# Tuning a minibinder against a SnoaL-like protein

The target is a SnoaL-like domain-containing protein from *Phanerochaete sordida*.

Target sequence: MSTEPVFLTLANWAELRLQSVFTARDQEAFDNAFDALVAPHAVITVNGTKTSRAEYKTLLRSEEQNESSGDVAFKGTVEVVKNGKALVPTGDVGVFFEATIRYQLALWSNIVTASMNLVVENVDGEPEFDSRKATKINQVFTYLQSNIQ

Starting binder sequence: MTYIEKLLAIIALSFNDVVDYYKMGGMSVEEALEKLRAILDYLLEGVEDATPEEIRMAIEVARRLREKHSDFERKFGELGEIFEDFFRKIGKLL

Backbone model:
Amino acid sequence: MSTEPVFLTLANWAELRLQSVFTARDQEAFDNAFDALVAPHAVITVNGTKTSRAEYKTLLRSEEQNESSGDVAFKGTVEVVKNGKALVPTGDVGVFFEATIRYQLALWSNIVTASMNLVVENVDGEPEFDSRKATKINQVFTYLQSNIQ
Amino acid sequence: MTYIEKLLAIIALSFNDVVDYYKMGGMSVEEALEKLRAILDYLLEGVEDATPEEIRMAIEVARRLREKHSDFERKFGELGEIFEDFFRKIGKLL
Repeated sequence: MSTEPVFLTLANWAELRLQSVFTARDQEAFDNAFDALVAPHAVITVNGTKTSRAEYKTLLRSEEQNESSGDVAFKGTVEVVKNGKALVPTGDVGVFFEATIRYQLALWSNIVTASMNLVVENVDGEPEFDSRKATKINQVFTYLQSNIQ
Repeated sequence: MTYIEKLLAIIALSFNDVVDYYKMGGMSVEEALEKLRAILDYLLEGVEDATPEEIRMAIEVARRLREKHSDFERKFGELGEIFEDFFRKIGKLL
């Protein structure tokens, strides 16, 4: 009886999904990445305030970013895996990152510094082989505006 | 979904995720290649007792993965050797 390998960690999954969100080149790519990360009924708190999924989606990509992309740099992760050495790990992830958000109609960008705790679970109605999404998100972040003069 | 269909989907997902994680700077190329080899080895083990049709499905998935990541293979030729070794071994099951 062979032991299932763990090719990527739960934290790696979270990093990849977040990267897809912040580096999306257009609205369609962003919508797909957001839906791949955030469950339909996710419970979300941002800076201590309950935030609807739709409000959180707009927070991550504003109308001013239309047809533009950003970057993300991960500074650290921590994970608590619930299902052992499963091929598709689930559980809790803490991620610390910086993201650069570029605005299409403006001469500046914002640097977002964020700490995020995610609860990652398999979600009904998703592909049976990998249905992981964040069902709870607690995020703390701040903005640092960078002007081009 | 059948067992083989689930296996093939997980293999494709895992393979693509490893390449993407390498590209974002999350691991060295040596570590990525080691994991890609392990993914293909896991697929080979998973189809040892599969039907000829299922083995041909696995070959097609691997061929498409190789084509999808041809830029990575051009930069790091060891990936080509990893795929050729896999095709040689899985071909013996037919």

Every structure and outcome here is a computational prediction, and none comes from an experiment.

## 1. What does I10L/D17P/M24V do?

This mutant ranks lower than the starting design. All three positions lie in the binder's first helix, where Ile10 originally meets target Leu87 and Phe129, Asp17 meets target Leu8 and Leu16, and Met24 meets target Leu16, Gln19 and Phe74. The mutant cannot be placed reliably on the target. Proline may disrupt the helix, but the three effects cannot be separated.

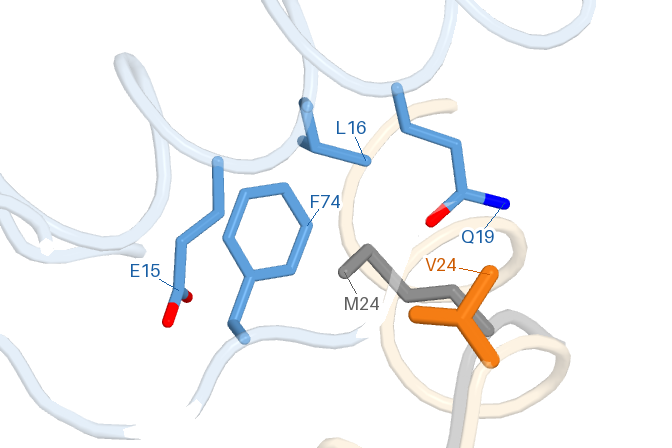
M24V overlaid on the earlier pose, with the old side chain gray, the new one orange, and target Glu15, Leu16, Gln19 and Phe74 blue. The close-ups each come from a single predicted structure, whose polar contacts are dashed; the text follows the consensus of the predictions, so the two can differ.

## 2. How does K6E/I10V/M24Y fare?

It comes out behind the starting design in the prediction. On the first helix, it reverses the charge of Lys6, which has no stable target contact, shortens Ile10 and puts a ring in place of Met24. No dependable binding arrangement emerges, so the new contacts are unknown.

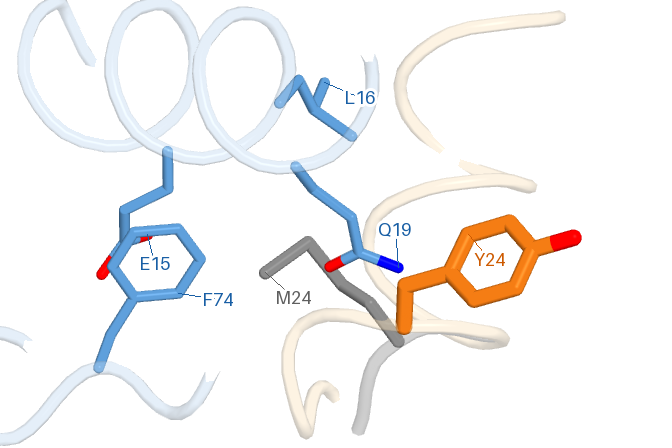
M24Y overlaid on the earlier pose, near target Leu16, Gln19 and Phe74.

## 3. What about M24Y alone?

The predicted effect is negative, and the binder's placement is again uncertain. Flexible methionine may fit among target Leu16, Gln19 and Phe74 in a way that a rigid ring cannot. This replacement could account for the previous loss, though that does not clear its companions.

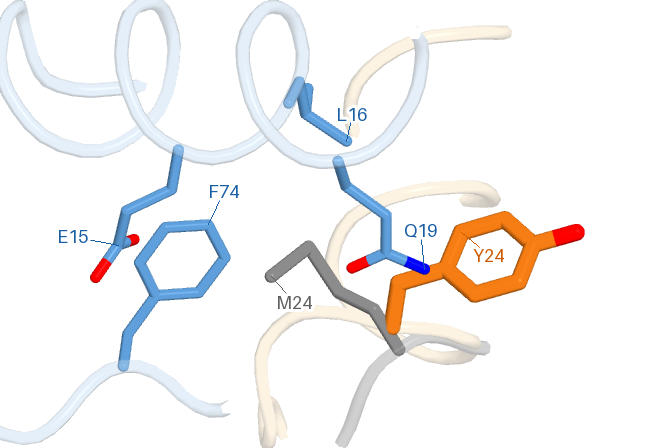
M24Y on the earlier pose, beside target Glu15, Leu16, Gln19 and Phe74.

## 4. Does E45S make a difference?

E45S is predicted to be neutral. Glu45, in the binder's second helix, only grazes target Ser2, and serine finds no lasting partner. A new contact between binder Met1 and target Glu128 brings no evident benefit, and the starting design remains the running best.

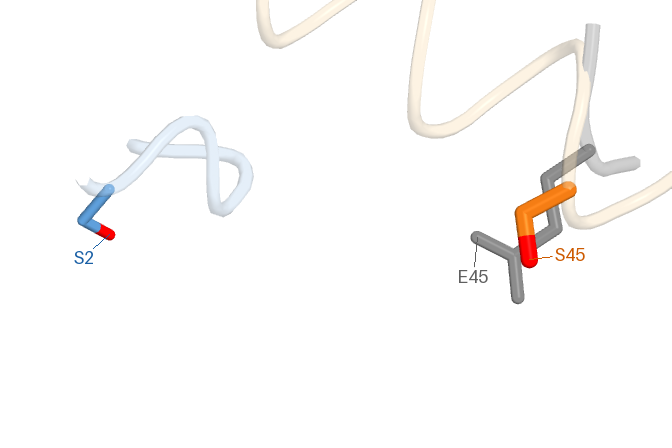
E45S beside target Ser2.

## 5. What happens with I10F?

The mutant comes out far ahead in the prediction. Where isoleucine touches target Leu87 and Phe129, phenylalanine keeps both and also reaches Phe7, Val88 and Asp130. The larger ring probably fills this mostly hydrophobic patch of loops more completely.

Nearby, binder Tyr3 gains contact with target Phe129, and binder Lys6 forms a salt bridge with target Glu126. I10F is carried forward.

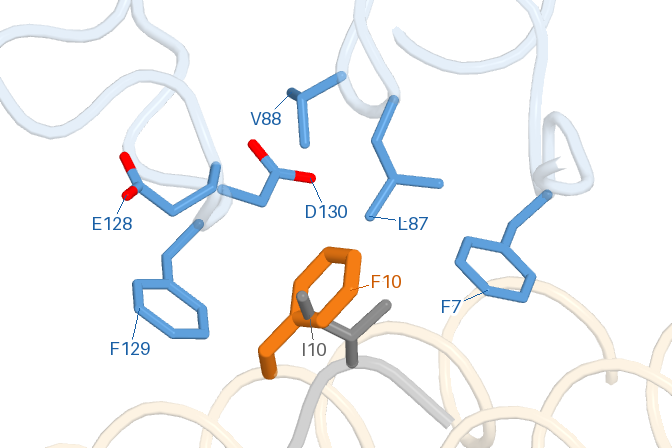
I10F among target Phe7, Leu87, Val88, Phe129 and Asp130.

## 6. How does K35R compare?

It ranks higher and joins I10F in the running best. Lys35, in the binder's second helix, lies against target Phe7 and hydrogen-bonds to the backbone of Val6 and Phe7. Arginine keeps both Phe7 interactions and trades the Val6 bond for one to target Asn12. Its broad guanidinium group has several hydrogen-bond donors, which may suit it to bridging the target's loop and helix.

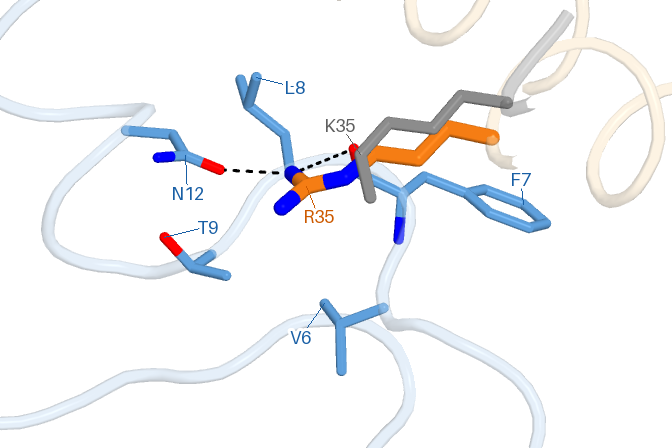
K35R with target Val6, Phe7 and Asn12.

## 7. What does A38S change?

The replacement is predicted to be harmless but no improvement, and it is not kept. Ala38, in the binder's second helix, touches target Pro5, whereas serine touches Phe7. Either small side chain seems to fit.

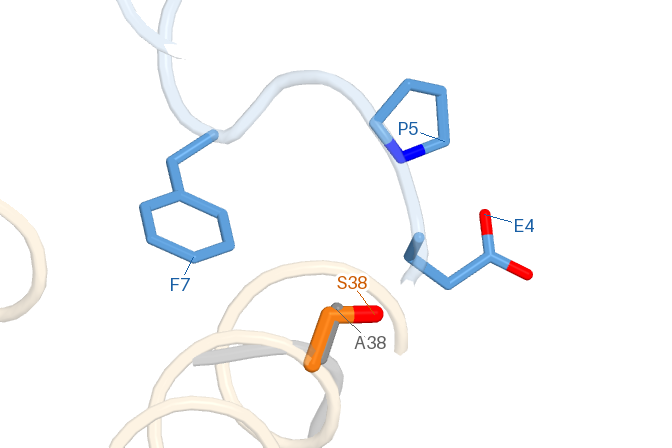
A38S near target Glu4, Pro5 and Phe7.

## 8. Where does K6R/D17E/T51S land?

It ranks far lower than the running best. Binder Arg6 retains lysine's salt bridge to target Glu126 and its contact with Phe129. Binder Glu17, like aspartate, touches target Leu8 and Leu16, pairs with target Arg17 and sits near the like charge of target Asp130. Binder loop position 51 has no persistent contact either way. Such similar contacts do not explain the drop.

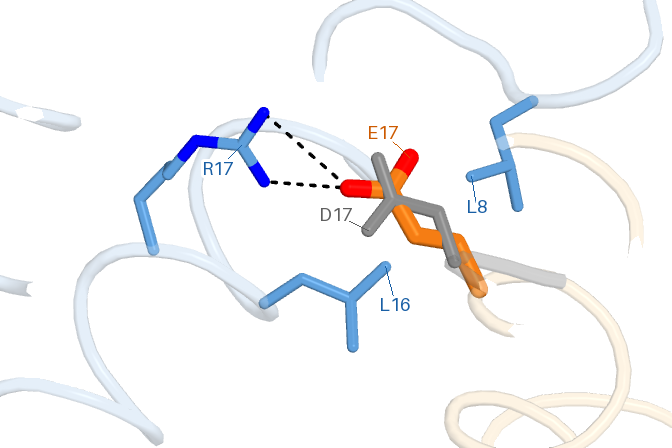
D17E with target Leu8, Leu16 and Arg17.

## 9. What is the effect of R35I?

R35I is predicted to be strongly deleterious. Isoleucine still rests against target Phe7, but its hydrocarbon side chain cannot make arginine's hydrogen bonds to the Phe7 backbone and Asn12. Packing alone appears insufficient here.

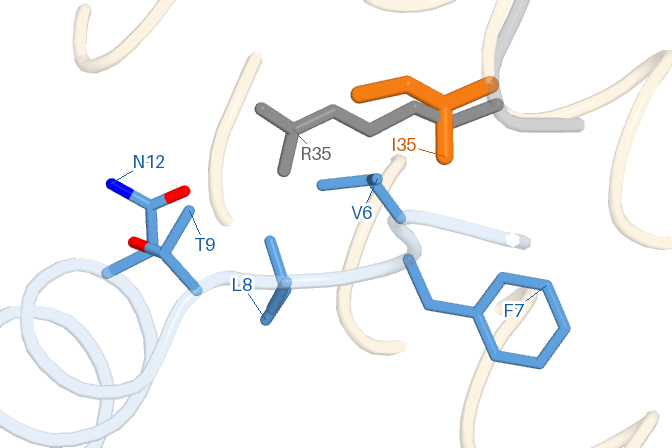
R35I beside target Val6, Phe7 and Asn12.

## 10. How does S14Q/D17E/G46A turn out?

The predicted effect is positive, and all three replacements enter the running best. In the binder's first helix, Gln14 touches target Phe7 as serine did. Glu17 keeps target Leu16 and the salt bridge to target Arg17, while leaving Leu8 and the repulsive neighborhood of Asp130. Position 46, in the second helix, has no regular target contact before or after.

Elsewhere, binder Val18 gains target Leu8, and binder Tyr21 gains packing with target Glu15 and Leu16. Binder Lys6 loses its salt bridge, while binder Leu13 and Met24 lose target Asp130 and Leu16, respectively.

Reduced repulsion or alanine's preference for helices could contribute. However, D17E also appears in the much poorer eighth mutant, and no single replacement can take the credit.

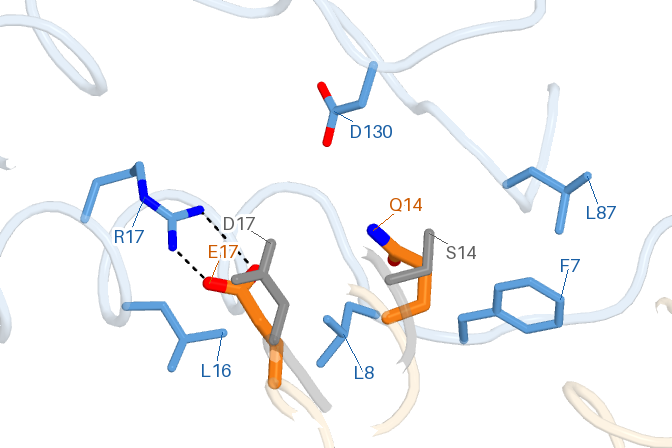
D17E and S14Q with target Phe7, Leu8, Leu16, Arg17 and Asp130.

## 11. What follows from Y21F?

This mutant falls far behind in the prediction. Tyr21, in the binder's first helix, lies against target Asn12, Glu15 and Leu16 and hydrogen-bonds to the first two. Phenylalanine lacks only the hydroxyl, yet yields no convincing complex, suggesting that those bonds help anchor the binder.

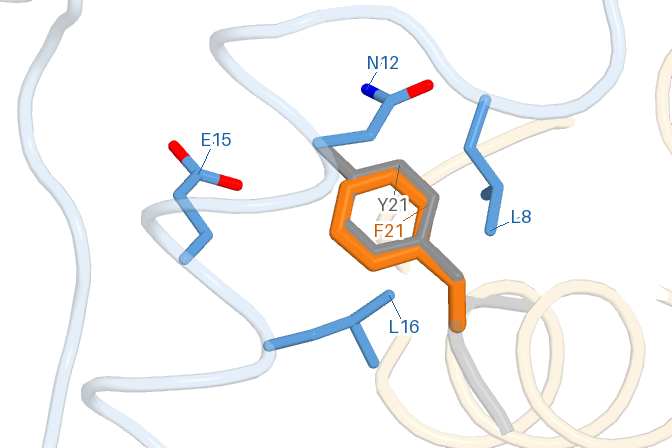
Y21F overlaid on the earlier pose, near target Leu8, Asn12, Glu15 and Leu16.

## 12. And V18A/Y21D/R35Y?

The combination is predicted to be very harmful. It shortens binder Val18 beside target Leu8, replaces binder Tyr21 with an acid near target Glu15, and removes the arginine bonded to target Phe7 and Asn12. Lost packing, repulsion and lost hydrogen bonds are all plausible causes, but there is no trustworthy pose to inspect.

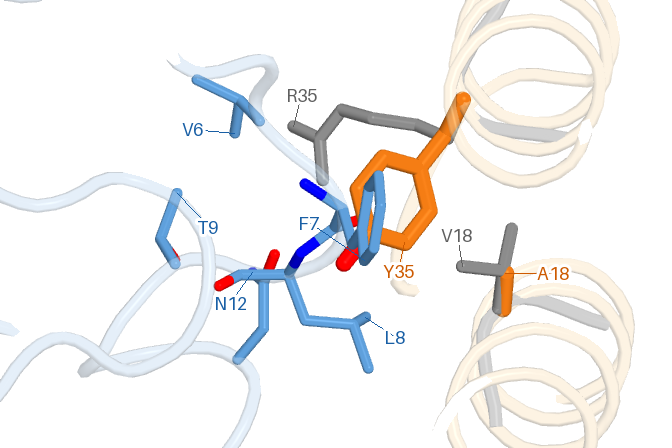
R35Y and V18A on the earlier pose, with target Val6, Phe7, Leu8 and Asn12.

## 13. How does the design respond to E17A?

It ranks much lower. Alanine loses glutamate's salt bridge to target Arg17 and only brushes target Leu8 and Leu16. Binder Tyr21 and Met24 pick up contacts with those leucines, but apparently cannot make up for the missing charge pair and packing.

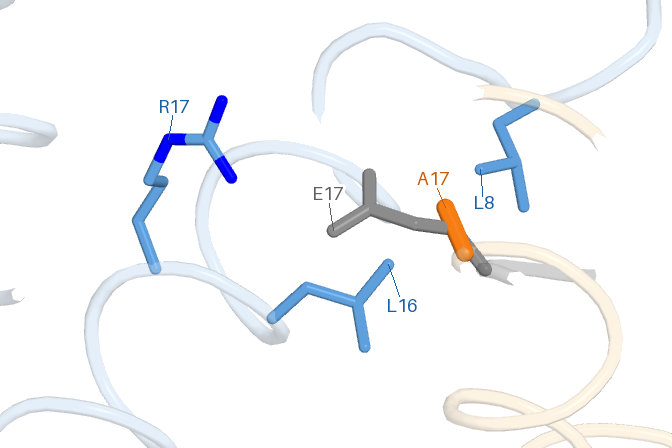
E17A beside target Leu8, Leu16 and Arg17.

## 14. What comes of K6R/V29A/A38E?

The mutant comes out behind in the prediction. Binder position 6 still touches target Phe129, position 38 still touches target Phe7, and position 29, in the second helix, remains without a consistent partner. Among other shifts, binder Arg35 loses target Val6 and binder Tyr42 gains target Pro5. A charged Glu38 may sit poorly beside the Phe7 ring, though no replacement is tested alone.

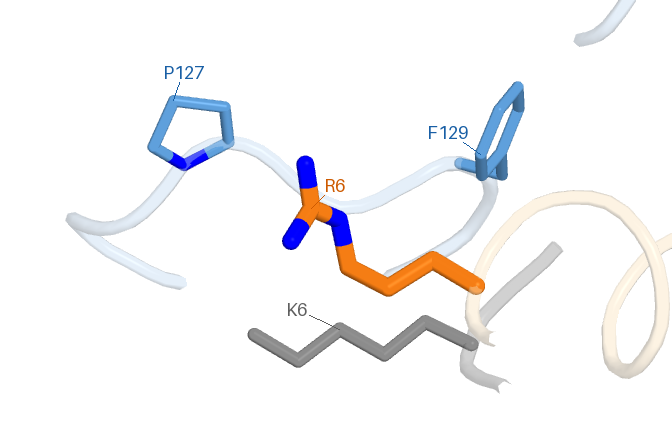
K6R near target Pro127 and Phe129.

## 15. What does D20A do?

Its predicted effect is strongly negative. In the binder's first helix, aspartate and alanine alike only skim target Leu16, so direct contacts do not explain the result. The cause may be indirect, since binder Glu17 now lies near the like charge of target Asp130, and binder Arg35 loses target Val6.

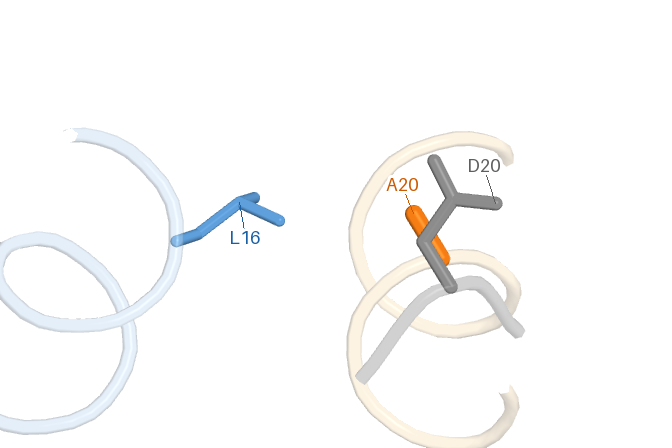
D20A beside target Leu16.

## 16. Where does R35K rank?

Restoring lysine ranks lower than the running best. It keeps the packing and backbone hydrogen bond with target Phe7, but loses the Val6 contact and Asn12 bond. Binder Tyr21 meanwhile gains target Leu8. The penalty is milder than isoleucine's on an earlier design, consistent with lysine preserving part of arginine's hydrogen bonding.

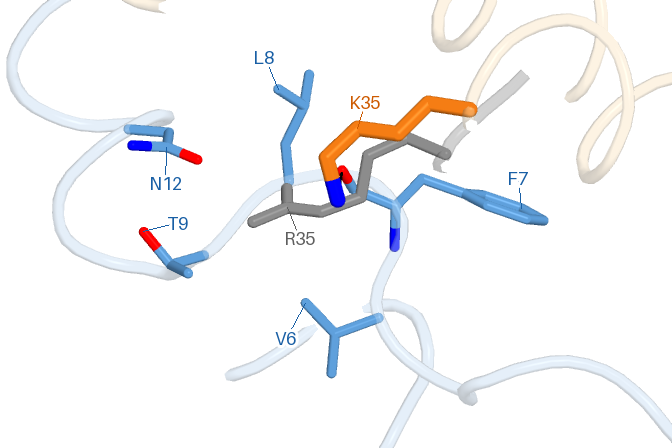
R35K with target Val6, Phe7 and Asn12.

## 17. How does Y21L fare?

Y21L is predicted to be highly deleterious, and the mutant has no well-defined position on the target. Leucine offers neither tyrosine's ring nor its hydrogen bonds to target Asn12 and Glu15. Together with Y21F, this suggests that hydrophobic bulk is not enough.

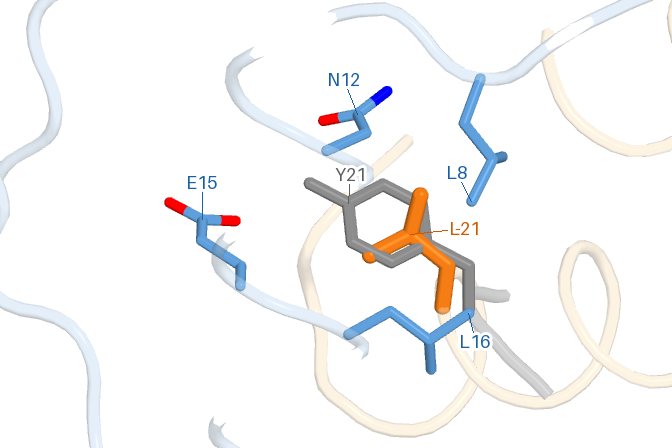
Y21L overlaid on the earlier pose, near target Leu8, Asn12, Glu15 and Leu16.

## What does this target want from a binder?

The overall best design carries I10F/S14Q/D17E/K35R/G46A. It ranks far higher than the start, with a confidently predicted interface.

Final sequence: MTYIEKLLAFIALQFNEVVDYYKMGGMSVEEALERLRAILDYLLEAVEDATPEEIRMAIEVARRLREKHSDFERKFGELGEIFEDFFRKIGKLL

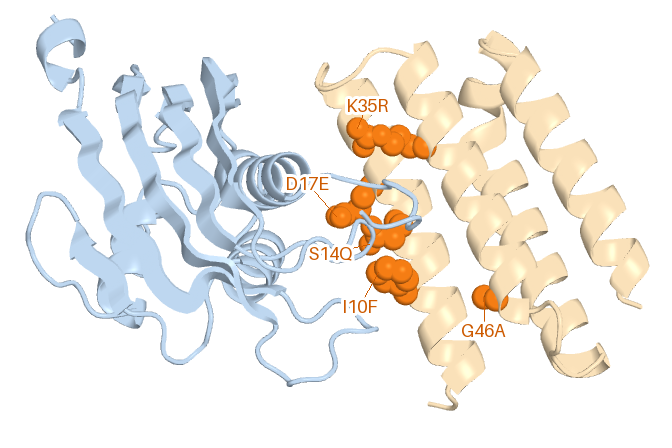
The final complex, with the target pale blue, the binder pale orange and side chains that differ from the start as orange spheres.

On the binder's first helix, the predictions favor phenylalanine at 10 against the target loops around Leu87 and Val88, an acid at 17 to pair with target Arg17, and tyrosine at 21 to hydrogen-bond with target Asn12 and Glu15. Flexible Met24 suits the surface at target Gln19 and Phe74.

On the second helix, they favor arginine at 35, linking the target's Phe7 backbone to Asn12. Binder Gln14, Ala38, Ile39 and Tyr42 also surround target Phe7, while binder Val18 covers target Leu8, and binder Tyr3 and Lys6 meet target Phe129.

Serine is tolerated at binder positions 38 and 45. The predictions argue against purely hydrophobic replacements at 21 or 35, tyrosine at 24, and alanine at 17 or 20, even though Asp20 makes little direct contact with the target.